The target was the Letm1 RBD domain of YLH47, a mitochondrial protein from Saccharomyces cerevisiae. Its site was a mostly helical surface where tyrosines and aliphatic side chains lay among charged residues, many of them basic.

Target sequence: KLENLRNTRKLMSEIIKNNKSHFKPNNISEEQKALFNRFYTHVRATGVPESRQQLIEVARLFTDDTVLDNVTRPYLIALAKYMNLQPFGTDVMLRYRIRYKMLELKKDDLSIYYEDAEQLSLSELKTACASRGIRSVDVEPSVLYSNLRLWLNMRLKDKIPSTLLIMATAYNYGNVQSKESLYDALCDVLIGIPD

Starting minibinder, 94 residues: SRRLLRRVKREVESVERGDYRGLAEILRFAASRIDISDEEERLVERLLDELRSDNVSVERALHLLFSIDDVADDNDNYEMIDVVLDLLEFFFKR

This is the structural model for those sequences.
Amino acid sequence: KLENLRNTRKLMSEIIKNNKSHFKPNNISEEQKALFNRFYTHVRATGVPESRQQLIEVARLFTDDTVLDNVTRPYLIALAKYMNLQPFGTDVMLRYRIRYKMLELKKDDLSIYYEDAEQLSLSELKTACASRGIRSVDVEPSVLYSNLRLWLNMRLKDKIPSTLLIMATAYNYGNVQSKESLYDALCDVLIGIPD
Amino acid sequence: SRRLLRRVKREVESVERGDYRGLAEILRFAASRIDISDEEERLVERLLDELRSDNVSVERALHLLFSIDDVADDNDNYEMIDVVLDLLEFFFKR
Repeated sequence: KLENLRNTRKLMSEIIKNNKSHFKPNNISEEQKALFNRFYTHVRATGVPESRQQLIEVARLFTDDTVLDNVTRPYLIALAKYMNLQPFGTDVMLRYRIRYKMLELKKDDLSIYYEDAEQLSLSELKTACASRGIRSVDVEPSVLYSNLRLWLNMRLKDKIPSTLLIMATAYNYGNVQSKESLYDALCDVLIGIPD
Repeated sequence: SRRLLRRVKREVESVERGDYRGLAEILRFAASRIDISDEEERLVERLLDELRSDNVSVERALHLLFSIDDVADDNDNYEMIDVVLDLLEFFFKR
């Protein structure tokens, strides 16, 4: 069971990483367009955003609808499978099922965040990571905690759109001991890595 | 409050499949007791109109529910987020 989910997630992570399309916000003000263009130009030139705050502000220009409406069905199926959802139905219903899953997780996120994640047992910590698509097998407990805390901060403090957060999490799957943070994965998802 | 949210959850769980008007009355009750923004209120009214209509579009109802969630999240209105989640359960877990 868990081994099958791990193998599925590895495959889905590769689909997500190989996505050639980058996300462009729509229905935004001229100021917001300038913010996005400055971010995009700088990352293309240097490989990193000007600051973490710039990345957060750019990510918040998106909505879950604009993100999910602009992915292909194979990508949408991959994301659903990554979240351990059955990938059947129309594209519209798959998008809402993914969003519903993320909202269920947000309620759990709030509980963990305000009741202090440090109080979780190792078993609870592994379950919390696994349900969020964060690698939890063969991972040091301190790394599990750090990864979960990062998810919670990005979701609840930075208010990164849920679909972008799960895409970044999937992008970074298998890079548990990588120096790249989930913020780095988010940046890569937004712009599509140049070759 | 916790009591309000528990009551909303129990009432949604008792609504029969297809009883969108029953669902609308629960939403109206909850929204009247939660401090919501003008934008949240406008979206709630649109959702009530949809749920009370003769030909409810599930897709339009879901769009409005997630729109309310988006605004409530920006406002840190966690009570409204809980109500939205309970109503979504009607569509996804029933």

Structures and mutation effects alike were inferred by computation, not measured.

The binder began with helices 4 and 5 against the site. Its F66, L85 and F92 gathered around target Y100, while its D69, D73, D76 and D82 paired with target lysines. The starting design served as the first lead, and each variant was built on the current lead.

The first variant combined D to E at position 82 with L to Y at position 85, for a slight predicted gain. Binder E82 kept the salt bridge to target K107 and also packed against it, while Y85 covered the same target residues as the leucine: Y100, L103, E104 and K107. The larger side chains may have fitted this patch more fully, though neither was tested alone. Both were carried forward.

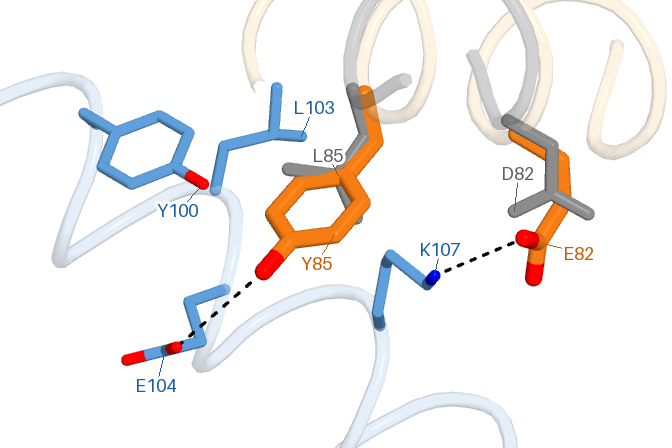
L to Y at position 85 and D to E at position 82 are shown with target Y100, L103, E104 and K107 (old side chains gray, new orange, target blue). Here and below, any dashes link polar atoms that lie close in one sampled model; some don't hold up in repeat predictions, and the text doesn't count them.

With F to Q at position 66 and L to W at position 88, computed binding went down sharply. Binder F66 had rested on target Y96, R99 and Y100, and L88 on Y100. The variant could not be placed reliably, so lost aromatic packing and crowding by tryptophan remained only possible causes.

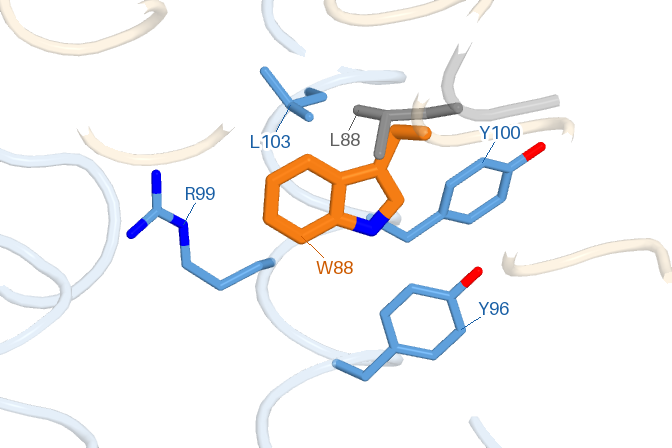
L to W at position 88 is shown with target Y96, R99, Y100 and L103.

Next came D to A at position 69, L to G at position 88, E to K at position 89 and K to D at position 93. The predicted effect was positive. Binder A69 gave up a salt bridge to target K106 but stayed against L103. G88 only grazed target Y100, while binder K89 and Y85 gained backbone hydrogen bonds to it, and D93 had no lasting contact. Smaller side chains at 69 and 88 may have let the helices settle closer. All four mutations entered the current lead.

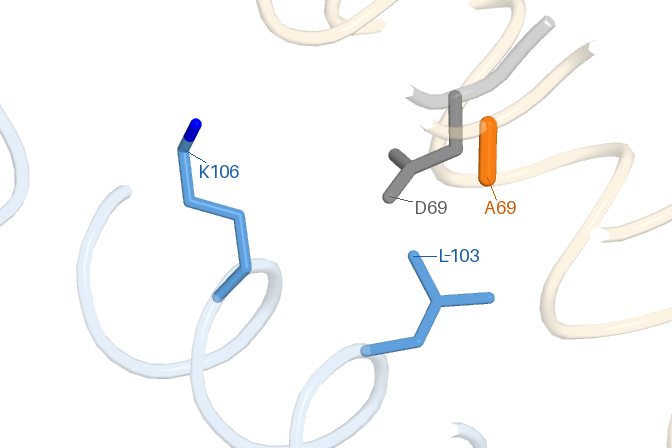
D to A at position 69 is shown with target L103 and K106.

Changing D to Q at position 73 and E to Q at position 82 left computed binding about level. Binder Q73 replaced salt bridges to target K106 and R155 with a hydrogen bond to K106, and Q82 still lay against target K107 without the charge pairing. Neutral polar contacts apparently sufficed, but the variant was not kept.

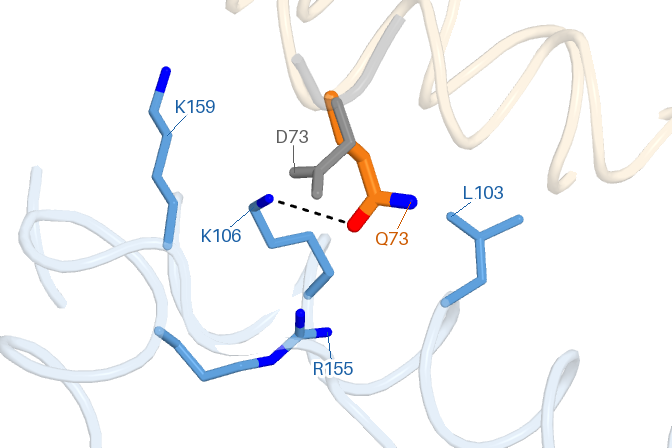
D to Q at position 73 is shown with target L103, K106, R155 and K159.

F to Y at position 66, paired with D to Q at position 70, gave a large predicted loss. Binder D70 had formed a salt bridge with target R99, which F66 also touched. No dependable arrangement emerged for the variant, leaving it unclear whether the added hydroxyl or the missing charge mattered more.

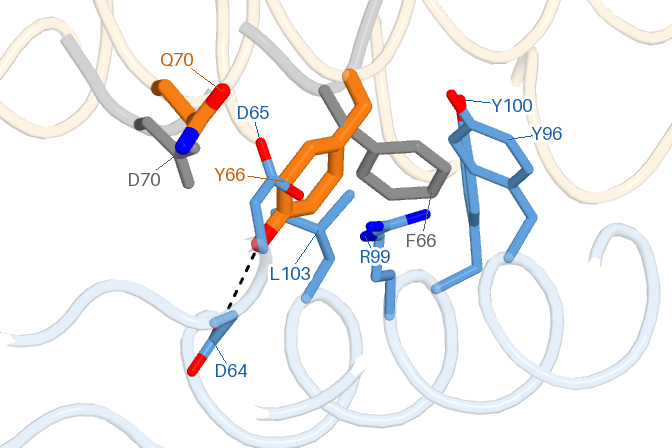
F to Y at position 66 and D to Q at position 70 are shown with target D64, D65, Y96, R99 and Y100.

For L to M at position 62 and Y to F at position 85, the predicted effect was roughly neutral. Binder M62 held target Y96 but lost M93, and F85 reproduced the tyrosine's contacts, suggesting that the hydroxyl was dispensable. The current lead stayed in place.

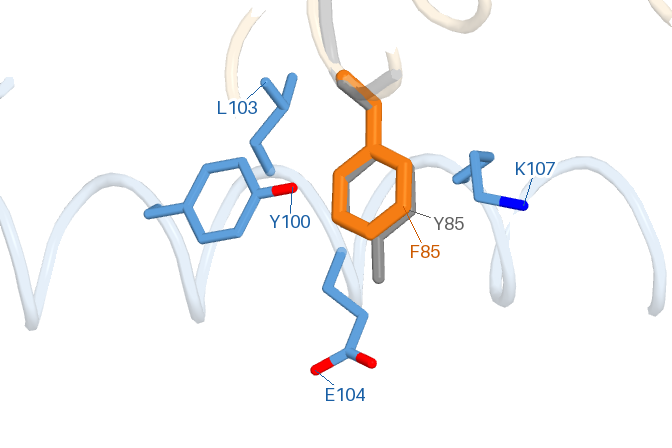
Y to F at position 85 is shown with target Y100, L103, E104 and K107.

Another variant carried A to D at position 69, I to S at position 81, Y to K at position 85 and K to P at position 89. Computed binding went far down. Binder D69 regained its salt bridge to target K106, but S81 lost the isoleucine's packing there. K85 put a positive charge beside target K107, and proline may have strained helix 5. Their separate costs could not be resolved.

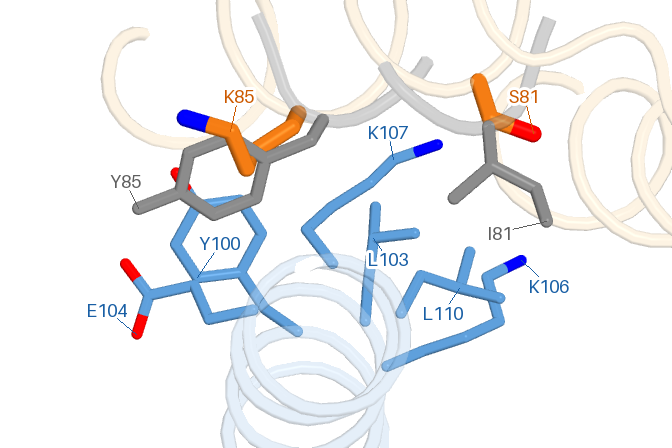
Y to K at position 85 and I to S at position 81 are shown with target Y100, L103, K106 and K107.

Y to D at position 78 and V to M at position 84 brought a slight predicted gain. Binder D78 stayed against target L110 and added a hydrogen bond to Y114, whereas M84 largely withdrew from target L103. Elsewhere, binder F66 reached L103, I81 reached L110 and D73 paired with target K159, although E82 lost its salt bridge. These small adjustments may together have explained the gain, and this variant became the current lead.

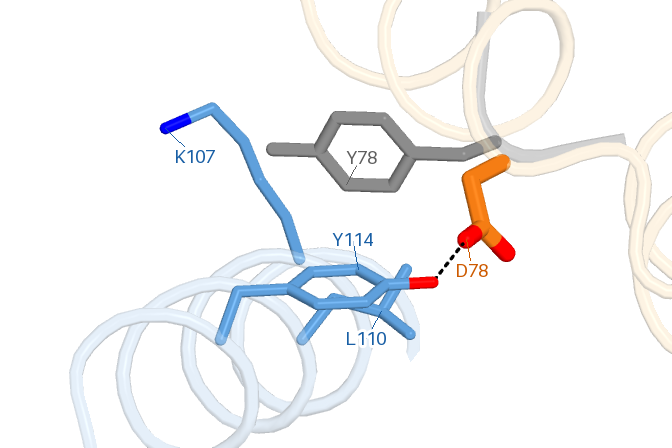
Y to D at position 78 is shown with target K107, L110 and Y114.

After E to I at position 59 and L to M at position 62, computed binding hardly moved. Binder I59 kept target V92 and exchanged a backbone hydrogen bond to Y96 for packing, while M62 touched Y96 as leucine had. Neither mutation was retained.

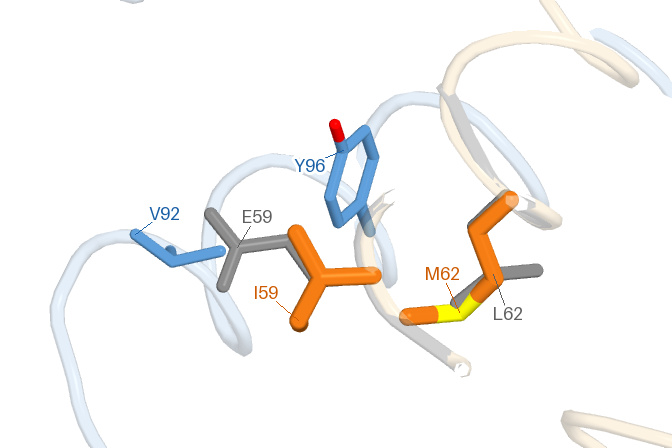
E to I at position 59 and L to M at position 62 are shown with target V92 and Y96.

F to W at position 66 came with K to W at position 89, and the predicted effect was strongly negative. Binder F66 had sat among target Y96, R99, Y100 and L103, with K89 also meeting Y100. The variant yielded no trustworthy complex to inspect. As with glutamine and tyrosine, replacing F66 may have spoiled a close fit, though each replacement had a companion mutation.

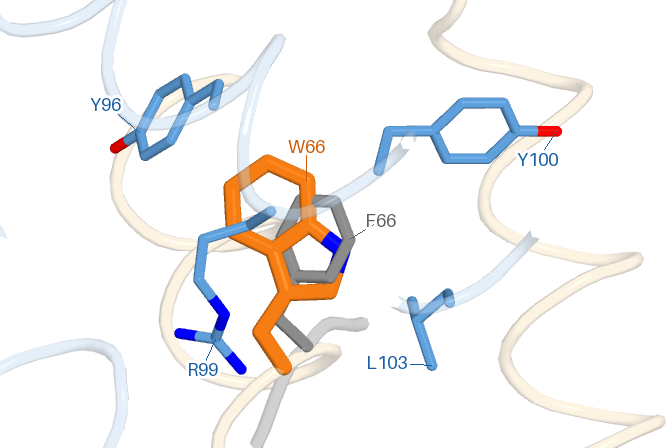
F to W at position 66 is shown with target Y96, R99, Y100 and L103.

Together, R to E at position 3, D to Y at position 70, M to V at position 84 and Y to H at position 85 produced a large predicted loss. Binder position 3 remained off the interface, V84 regained target L103, and H85 kept the tyrosine's contacts while adding a hydrogen bond to target K107. Binder Y70 touched target T63 and no longer paired with R99. That missing salt bridge was a plausible cause, even though the aspartate had sat near the like charges of target D64 and D65.

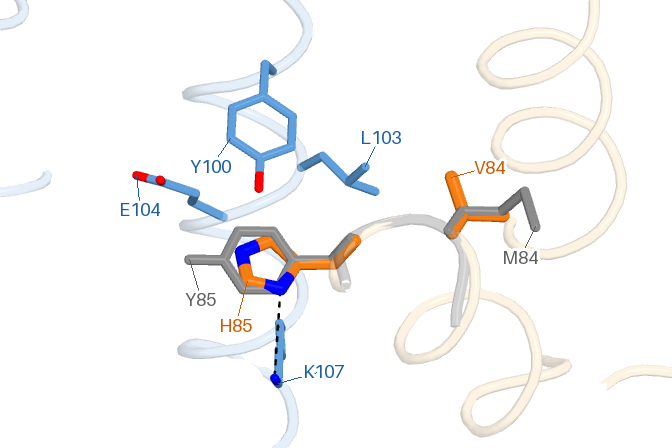
Y to H at position 85 and M to V at position 84 are shown with target Y100, L103, E104 and K107.

The next mutations were E to I at position 59, D to Y at position 78, G to F at position 88 and F to M at position 92. Computed binding went down steeply. Binder I59 lay on target Y96, and Y78 on L110 and Y114. The new F88 occupied target Y100 and L103 as binder F66 lost both, and M92 lacked the former contact with Y96. Bulk at 88 may have displaced F66, compounding the loss of the ring at 92.

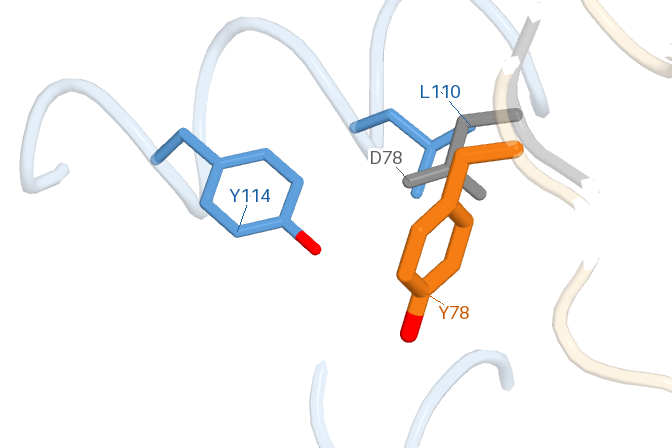
D to Y at position 78 is shown with target L110 and Y114.

K to Y at position 89 with F to Y at position 92 resulted in a large predicted loss. Both positions kept their contacts, and binder Y92 even added a hydrogen bond to the backbone of target Y96. The contacts did not explain this result.

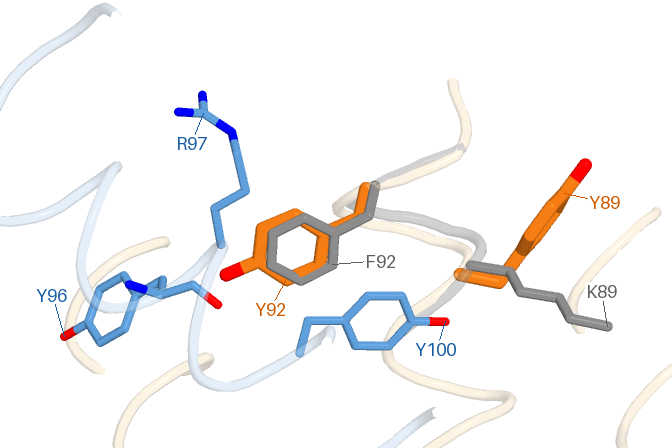
F to Y at position 92 and K to Y at position 89 are shown with target Y96, R97 and Y100.

When E to W at position 59 was combined with F to L at position 92, the predicted effect was slightly negative. Binder W59 spread across target V92, M93 and Y96, while L92 held Y100 but lost Y96. The added packing at 59 may have partly offset the smaller side chain at 92.

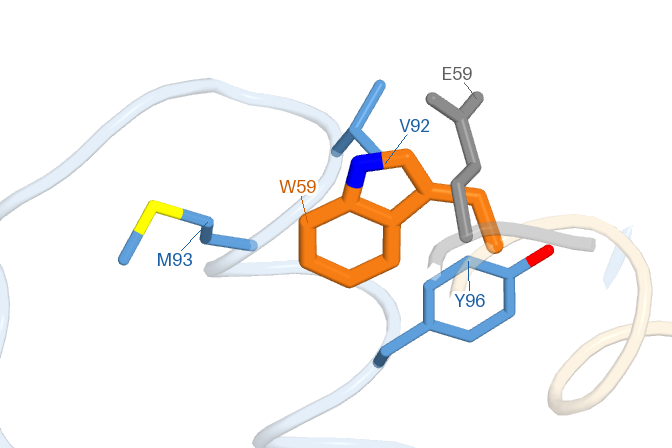
E to W at position 59 is shown with target V92, M93 and Y96.

D to Y at position 70, D to I at position 78, K to L at position 89 and F to V at position 92 sent computed binding far down. The binder shifted on the site: L89 and V92 lay against target Y96, and they and F66 all lost Y100. Binder Y70 again exchanged target R99 for T63, and I78 lacked the hydrogen bond to target Y114. The loss seemed to reflect this broad rearrangement.

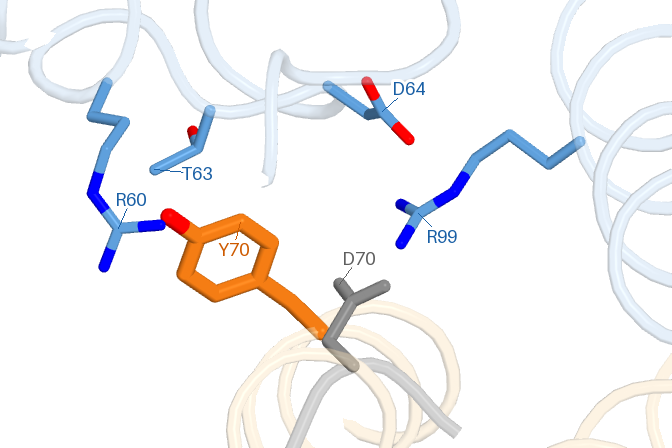
D to Y at position 70 is shown with target R60, T63, D64 and R99.

A variant with H to D at position 63 and D to Y at position 78 showed essentially no predicted change. Binder D63 gained packing and a hydrogen bond with target Y96, while Y78 lay on target K107 and L110 without the bond to Y114. These changes may have balanced out, and the current lead was retained.

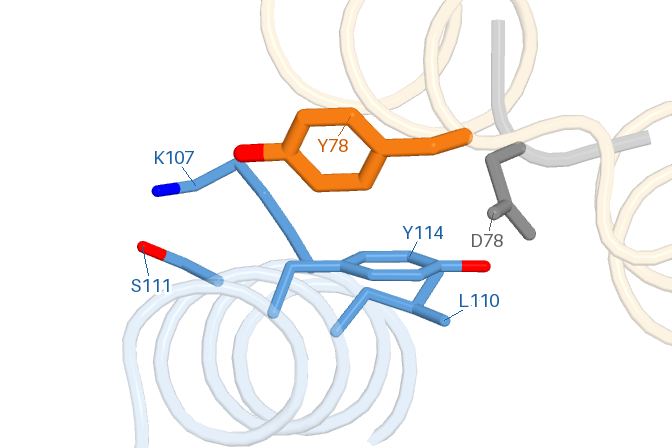
D to Y at position 78 is shown with target K107, L110, S111 and Y114.

For E to Q at position 82 and F to W at position 92, the predicted effect was negative. Binder Q82 stayed on target K107, and W92 touched R97 as well as Y96 and Y100. However, binder K89 lost its backbone hydrogen bond, and F66 and I81 lost target L103 and L110, respectively. The larger ring may have disturbed the surrounding fit.

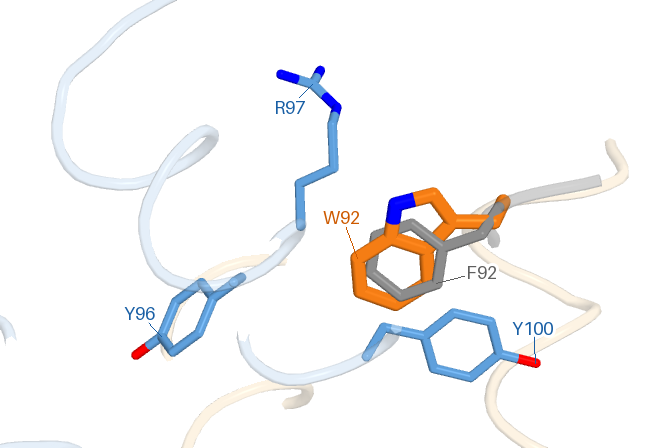
F to W at position 92 is shown with target Y96, R97 and Y100.

I to A at position 81 and K to E at position 89 led to a large predicted loss. Binder A81 no longer reached target K106 or L110, whereas E89 preserved the backbone hydrogen bond to target Y100. As in the serine variant, lost packing at 81 was a likely contributor, although the charge reversal at 89 could not be excluded.

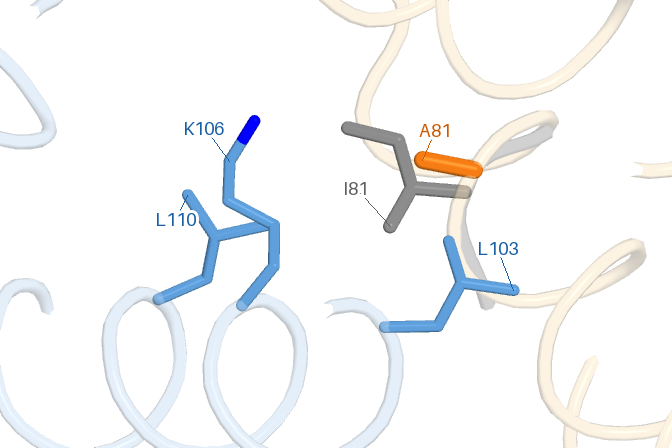
I to A at position 81 is shown with target L103, K106 and L110.

The best design overall was the lead established by Y to D at position 78 and V to M at position 84, which also carried A69, E82, Y85, G88, K89 and D93 from earlier variants. It represented a large predicted gain over the start, with a confidently modelled interface.

Final sequence: SRRLLRRVKREVESVERGDYRGLAEILRFAASRIDISDEEERLVERLLDELRSDNVSVERALHLLFSIADVADDNDNDEMIEVMYDLGKFFFDR

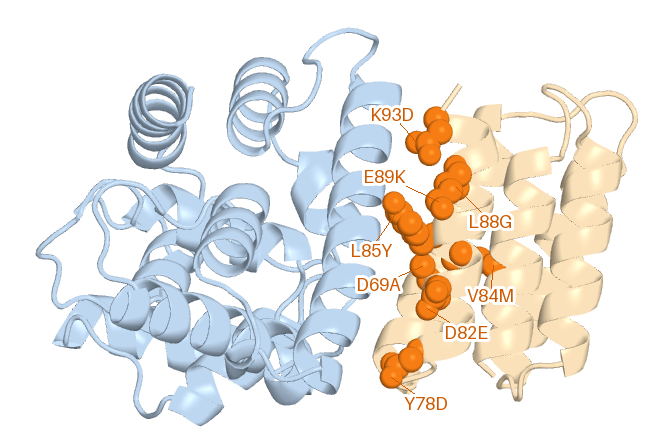
The whole final complex is shown with the target pale blue, the binder pale orange and side chains that differ from the start as orange spheres.

The predictions favored an aromatic core over target Y96, Y100 and L103, formed by phenylalanine at binder positions 66 and 92 and tyrosine or phenylalanine at 85. Around it, they favored small residues at 69 and 88, lysine at 89, and an isoleucine at 81 long enough to reach target K106 and L110. Aspartate at binder position 70, facing target R99, appeared worth preserving. There was more freedom elsewhere on the binder: 73 and 82 accepted glutamine in place of an acid, 78 accepted aspartate or tyrosine, and 59 and 62 tolerated isoleucine and methionine, respectively. Because mutations always came in groups, these preferences remained inferences. The changes to avoid, on the predicted evidence, were replacing F66 or F92 even with another aromatic, removing the acid at 70, shortening I81, and placing a bulky ring at 88.